Student: What is the starting design, and how does it sit on its target?

The target is a DUF5076 domain-containing protein from an Acidobacteriota bacterium: MVSGNKLKSELPIPSDVRSDKNARELIRAWAAHHGLHCSLSVDNWGENERIGWGILLTDIVRHVADAMQQQKGWDKSETIHEIRRVFNAELDSPTADPSGKLHRPQ

The binder is a 79-residue minibinder: DRDVYEFHVERSVYDGGVTYDPEENVVRAEIDDEEVEIDLDEVELEVDRPDFRQYRFEFNGKTYSARVYDNGFPEIGKR

A model of the two together, with the target as the first chain:
Amino acid sequence: MVSGNKLKSELPIPSDVRSDKNARELIRAWAAHHGLHCSLSVDNWGENERIGWGILLTDIVRHVADAMQQQKGWDKSETIHEIRRVFNAELDSPTADPSGKLHRPQ
Amino acid sequence: DRDVYEFHVERSVYDGGVTYDPEENVVRAEIDDEEVEIDLDEVELEVDRPDFRQYRFEFNGKTYSARVYDNGFPEIGKR
């Protein structure tokens, strides 16, 4: 059983983040209880929130493709293509429905 | 002090334990600690595309989707 403030399988904070006093966490994601469990910082870009999330998600996709090239030698453009295809397939015809809540400071 | 949205989604890609038998056209998975065999010939086809086929089924009063990609990779998600 994992307990306390730090979980055994927690990923480290990227080393360059600690030197920025204004750094803020945008996404925390865990595979747990047969699913994906996330905490998302919301309202980061005000009226441009939709654009901001689009950019953030594509930044993640490109970094995944870079990691797969380094680890497995896979072509980065092909990896991005396949991720985009699956991403669009899930948006067009989802296989699962998320359940969630907004938590506001009170 | 920031607004935080918390969510979860149940799907097999985060858990594993789903297999597809192309000869029998069957997906096997563990759902609610039970071994489940889904005969894709016997359940509702909800999406039929060249790159994947997707099906809907019920188990213990809950609705799920099963998807099999053209490379044989299977996925189950809870609707």

Tutor: Its first strand pairs, backbone to backbone, with target residues L36 to V42 on one side and S99 to H103 on the other. Later binder strands face the target's helix around E90 and the loop around T95. All structures and binding effects here are computed estimates, untested by experiment.

Student: Consider R2Q/F7N. Does it raise, lower, or preserve binding?

Tutor: Lowers it, by prediction. Binder R2 hydrogen-bonds to target E25 and S41, while F7 rests against target L36, C38 and L40. The variant has no reliable pose. Polar asparagine probably suits that greasy patch poorly, though either change could be responsible.

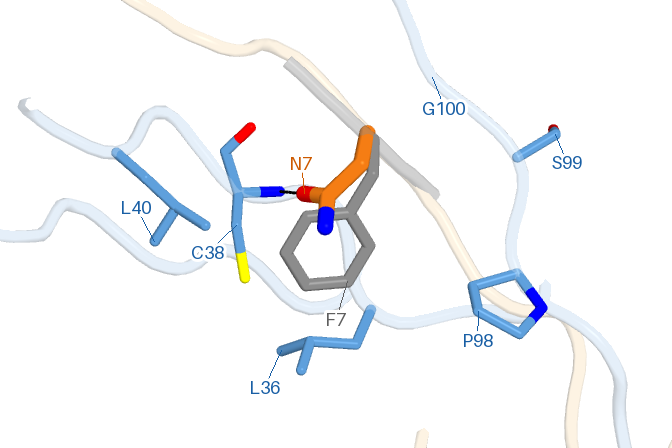
F7N beside target L36, C38 and L40, with the old side chain gray, the new one orange and target residues blue. In every panel, a dashed line is a polar contact in that particular model; the text follows the consensus of the predictions, so the two can differ.

Student: After D3W, does the binder hold the target more or less avidly?

Tutor: More avidly, the prediction suggests. In the binder's opening loop, aspartate leans only on target R104. Tryptophan keeps the backbone bond to target V42 and spreads over V42 and L102 through P105, plausibly burying more surface. This becomes the current lead.

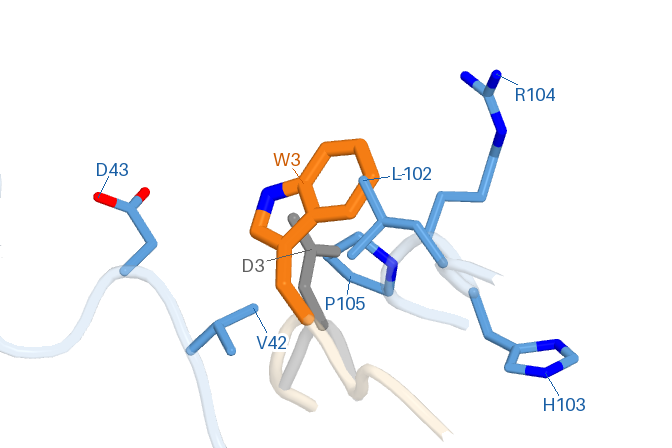
D3W with target V42 and L102 through P105.

Student: Gain, loss or no change from F7I/E10H?

Tutor: A large predicted loss, with no dependable pose. Branched isoleucine may fit the site of F7 badly, but the first strand also gives up E10, which lies against target H34, so the blame is unresolved.

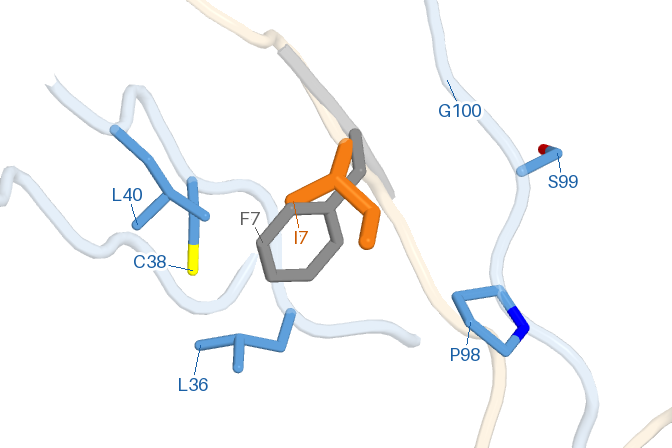
F7I near target L36, C38 and L40.

Student: Consider Y14F/Y69L. What happens to binding?

Tutor: It is predicted to rise. Without the hydroxyl, the ring at binder loop position 14 keeps target G35 and L36 and adds A31, all nonpolar neighbors. On the binder's seventh strand, Y69 lies against target V86, whereas leucine only grazes R85 and V86. Neither change is tested alone, and both join the current lead.

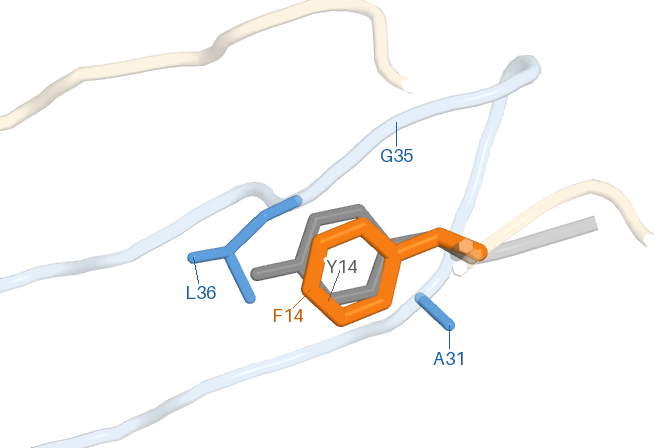
Y14F with target A31, G35 and L36.

Student: After R67Q, is binding more or less avid?

Tutor: Much less avid, as modeled. Arginine on the seventh strand forms a salt bridge with target E90 and a hydrogen bond to the backbone of S93. Shorter, neutral glutamine retains only the contact with target T95, suggesting that charge and reach matter here.

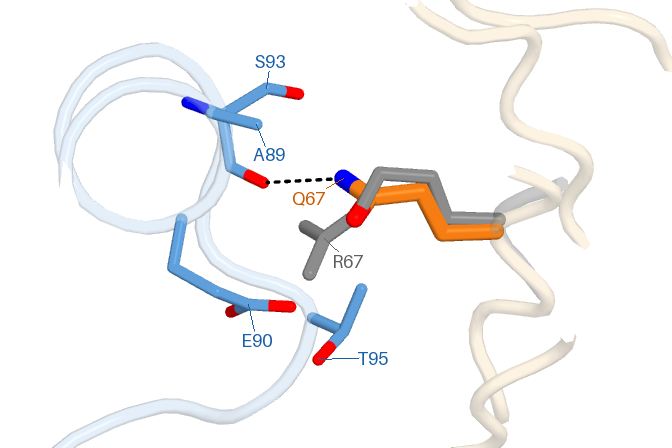
R67Q with target A89, E90, S93 and T95.

Student: Gain, loss or no change from F52R/E75Y?

Tutor: A large computed loss. On the sixth strand, F52 touches target A89 and S93; arginine keeps A89 and hydrogen-bonds to S93. On the eighth, E75 just brushes target T95, while tyrosine settles against it and hydrogen-bonds to target E90. Binder E10, R11 and F14 lose some packing, but the responsible change is unclear.

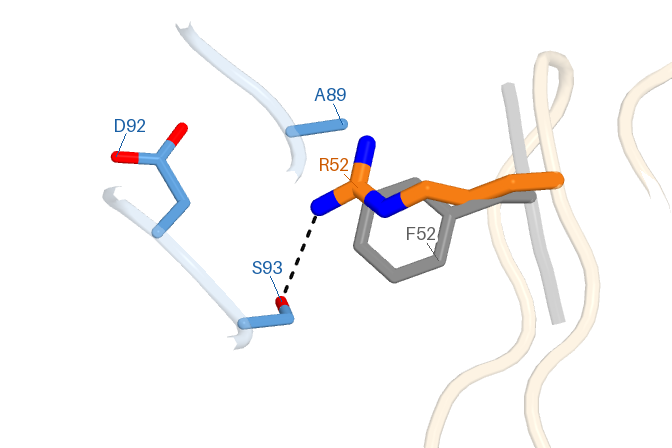
F52R with target A89, D92 and S93.

Student: Consider F7Y. Does it raise, lower, or preserve binding?

Tutor: Lowers it sharply, in the prediction. The ring keeps target L36 and C38 but trades L40 for P98, and binder W3 loses target V42 and P105. The added hydroxyl may be hard to accommodate in this nonpolar site.

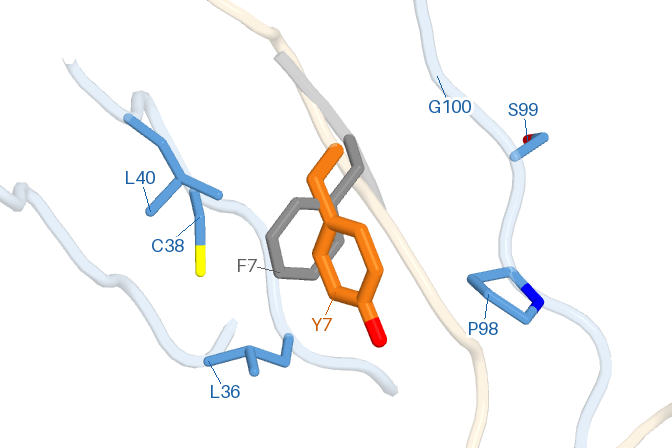
F7Y with target L36, C38, L40 and P98.

Student: After A66V/E75Y, is the hold tighter or looser?

Tutor: Looser, by prediction. Binder position 66, on the seventh strand, makes no steady target contact with either residue. Y75 touches target E90 and T95 and hydrogen-bonds to E90, while binder R11 loses packing against target E90 and A96. Tyrosine might be crowding that area.

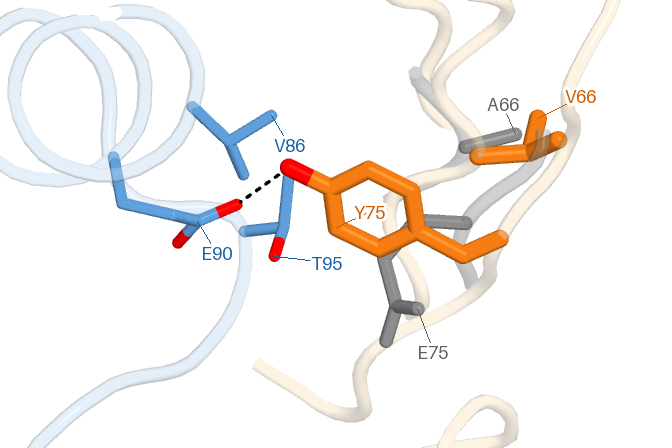
E75Y and A66V, with target V86, E90 and T95.

Student: Gain, loss or no change from F7K/F14H?

Tutor: A large predicted loss, and the pose becomes uncertain. Both phenylalanines touch target L36. Charged lysine and polar histidine are probably poor replacements on that surface, though their effects cannot be separated.

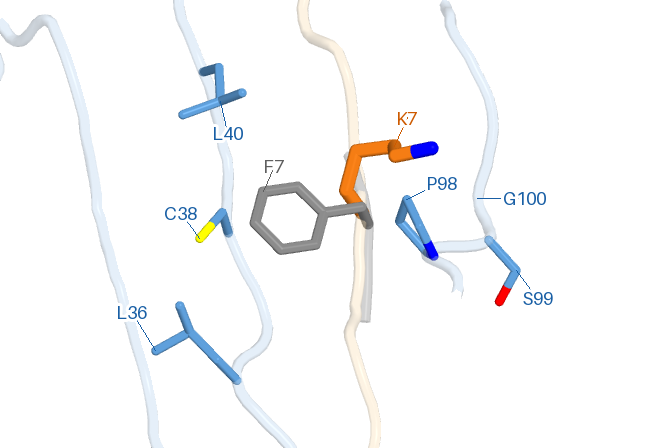
F7K near target L36, C38 and L40.

Student: Consider E6M/V9F. Which way does binding go?

Tutor: Far down, as computed. Both lie in the first strand. Methionine keeps glutamate's packing on target S39 and H103 but drops its hydrogen bond to H103. Phenylalanine reaches beyond valine's partner, target A96, to D97 and P98, while binder W3 and Y5 lose contacts. The missing bond or the added bulk could be at fault.

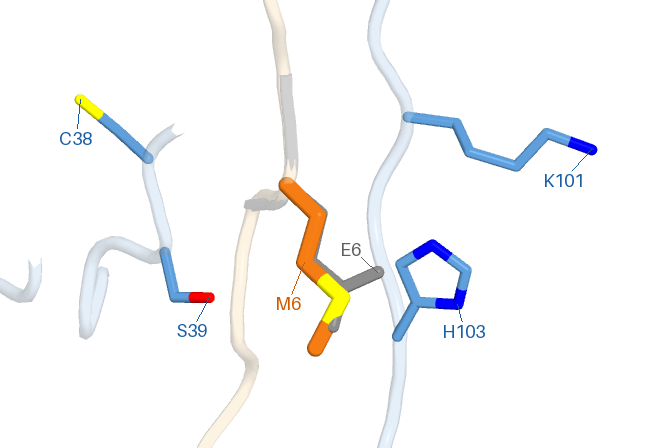
E6M with target C38, S39, K101 and H103.

Student: After I31L/F52R, is binding more or less avid?

Tutor: More avid, the model suggests. Binder position 31, on the third strand, has no lasting target contact before or after. R52 again keeps target A89 and turns packing on S93 into a hydrogen bond, which may suit that polar spot. Binder H8 also gains bonds to target H33 and H37, though other bonds disappear. The pair enters the current lead with shared credit, and casts suspicion on E75Y for the earlier loss with F52R.

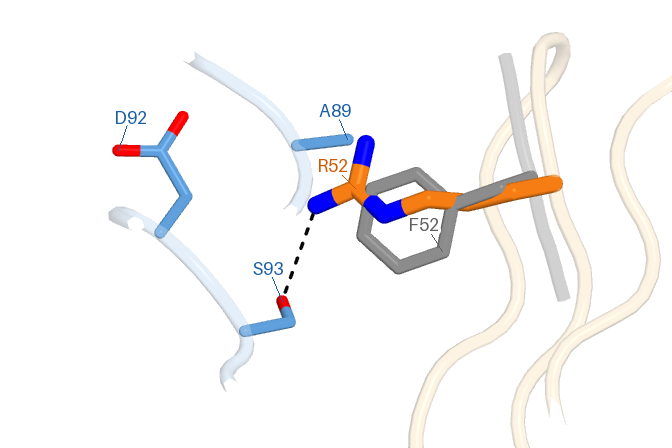
F52R with target A89, D92 and S93.

Student: Gain, loss or no change from F7L?

Tutor: A large predicted loss. Leucine keeps target C38 and L40 but misses L36, and binder W3 and Y5 lose packing too. Being hydrophobic seems insufficient; the site apparently needs phenylalanine's size and flat shape.

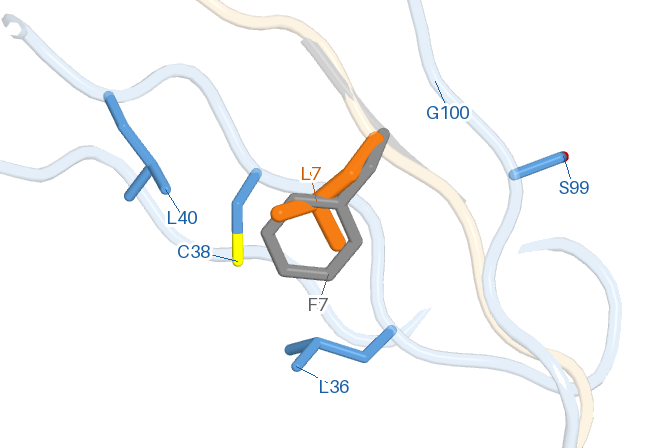
F7L with target L36, C38 and L40.

Student: Consider K62N/E75Y. Does it raise, lower, or preserve binding?

Tutor: Lowers it greatly, by prediction. Neither residue at binder position 62, on the seventh strand, steadily touches the target. Y75 again engages target E90 and T95, while binder H8 loses its bond to target H33 and binder Q54 its packing on target S93. Those small shifts hardly explain such a drop.

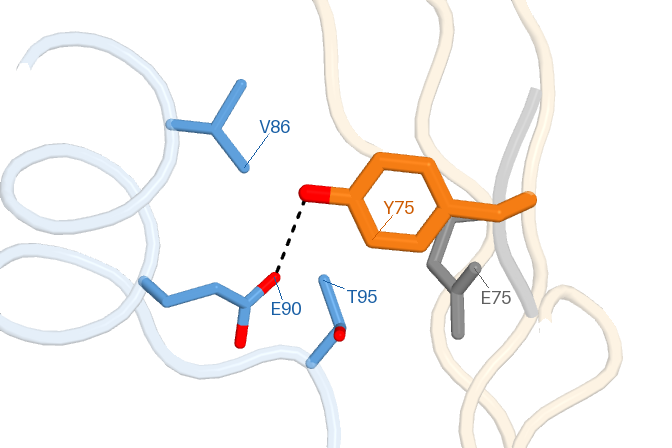
E75Y with target V86, E90 and T95.

Student: After R67Q/E75Y, is binding more or less avid?

Tutor: Far less avid, as modeled. Glutamine gives up the salt bridge to target E90, and binder R52 loses its bond to target S93. Tyrosine's new hydrogen bond to E90 apparently cannot stand in for the charge pair.

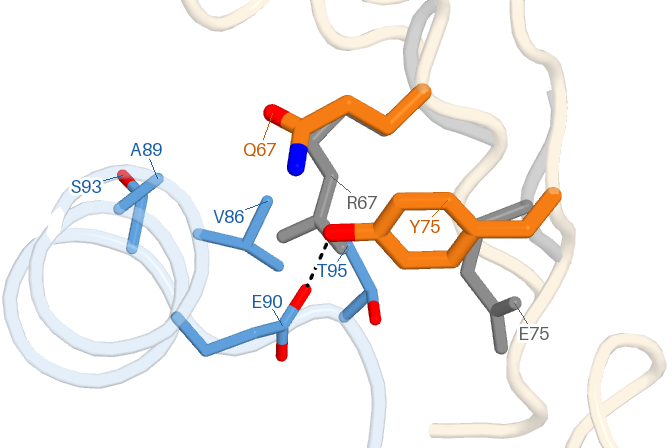
R67Q and E75Y with target A89, E90, S93 and T95.

Student: Gain, loss or no change from E24L/E75Y?

Tutor: A large computed loss. Binder loop position 24 has no steady target contact either way. Y75 makes the same contacts with target E90 and T95, H8 and Q54 slip as with K62N/E75Y, and binder E6 loses target S39.

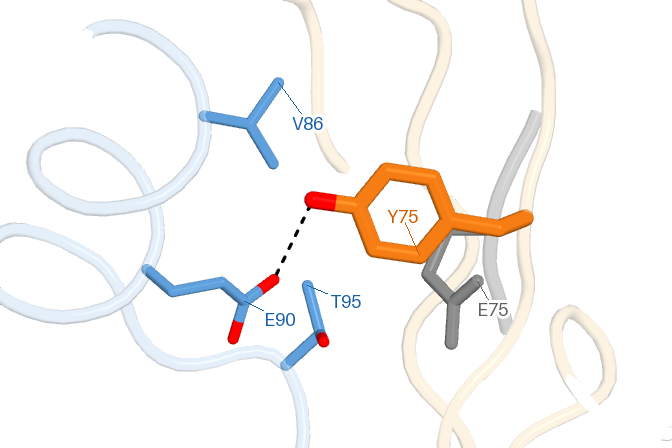
E75Y with target V86, E90 and T95.

Student: Consider V43I/E75Y. What does it do to binding?

Tutor: Lowers it, the prediction says. Binder loop position 43 makes no lasting target contact as valine or isoleucine, and Y75 again bonds to target E90. Every variant carrying E75Y falls behind, so tyrosine is the likely culprit, perhaps by intruding where binder R11 and R67 meet E90. It is never tested alone, however.

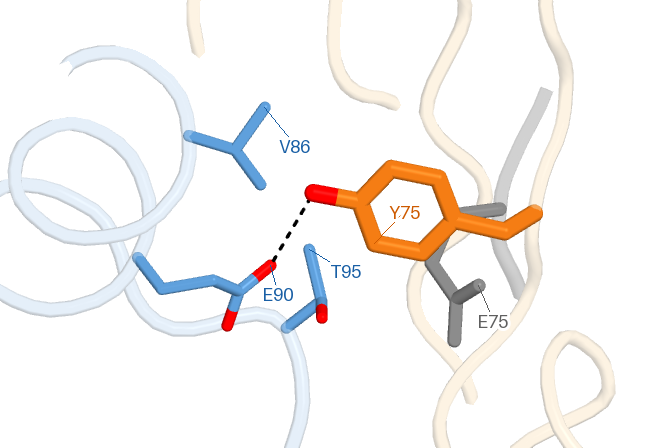
E75Y with target V86, E90 and T95.

Student: Which design is best overall, and what does this target want?

Tutor: The best carries D3W/Y14F/I31L/F52R/Y69L and is predicted to bind far better than the start, with a confidently modeled interface: DRWVYEFHVERSVFDGGVTYDPEENVVRAELDDEEVEIDLDEVELEVDRPDRRQYRFEFNGKTYSARVLDNGFPEIGKR

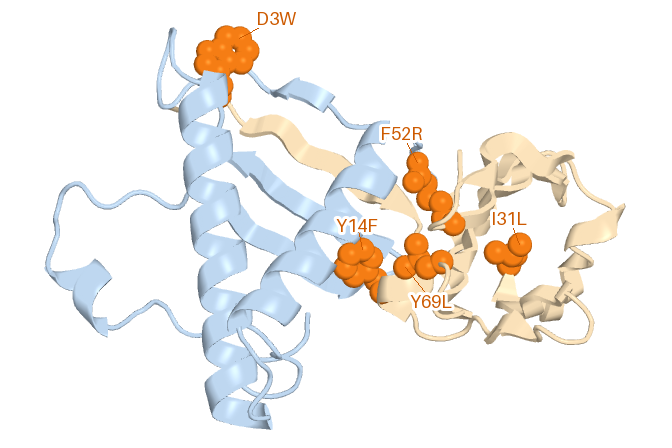
The final complex, with the target pale blue, the binder pale orange and side chains that differ from the start as orange spheres.

Tutor: The predictions favor a first strand paired with the target on both sides, with phenylalanine at binder position 7 against target L36, C38 and L40, and a broad tryptophan at 3 over target V42 and L102 through P105. They also favor arginine at 67, which joins binder R11 in pairing with target E90. With less certainty, since these come from paired changes, they favor phenylalanine at 14, arginine at 52, and keeping E6 and V9. They argue against replacing F7, even with tyrosine or leucine, against neutral glutamine at 67, and probably against tyrosine at 75, despite its added contacts.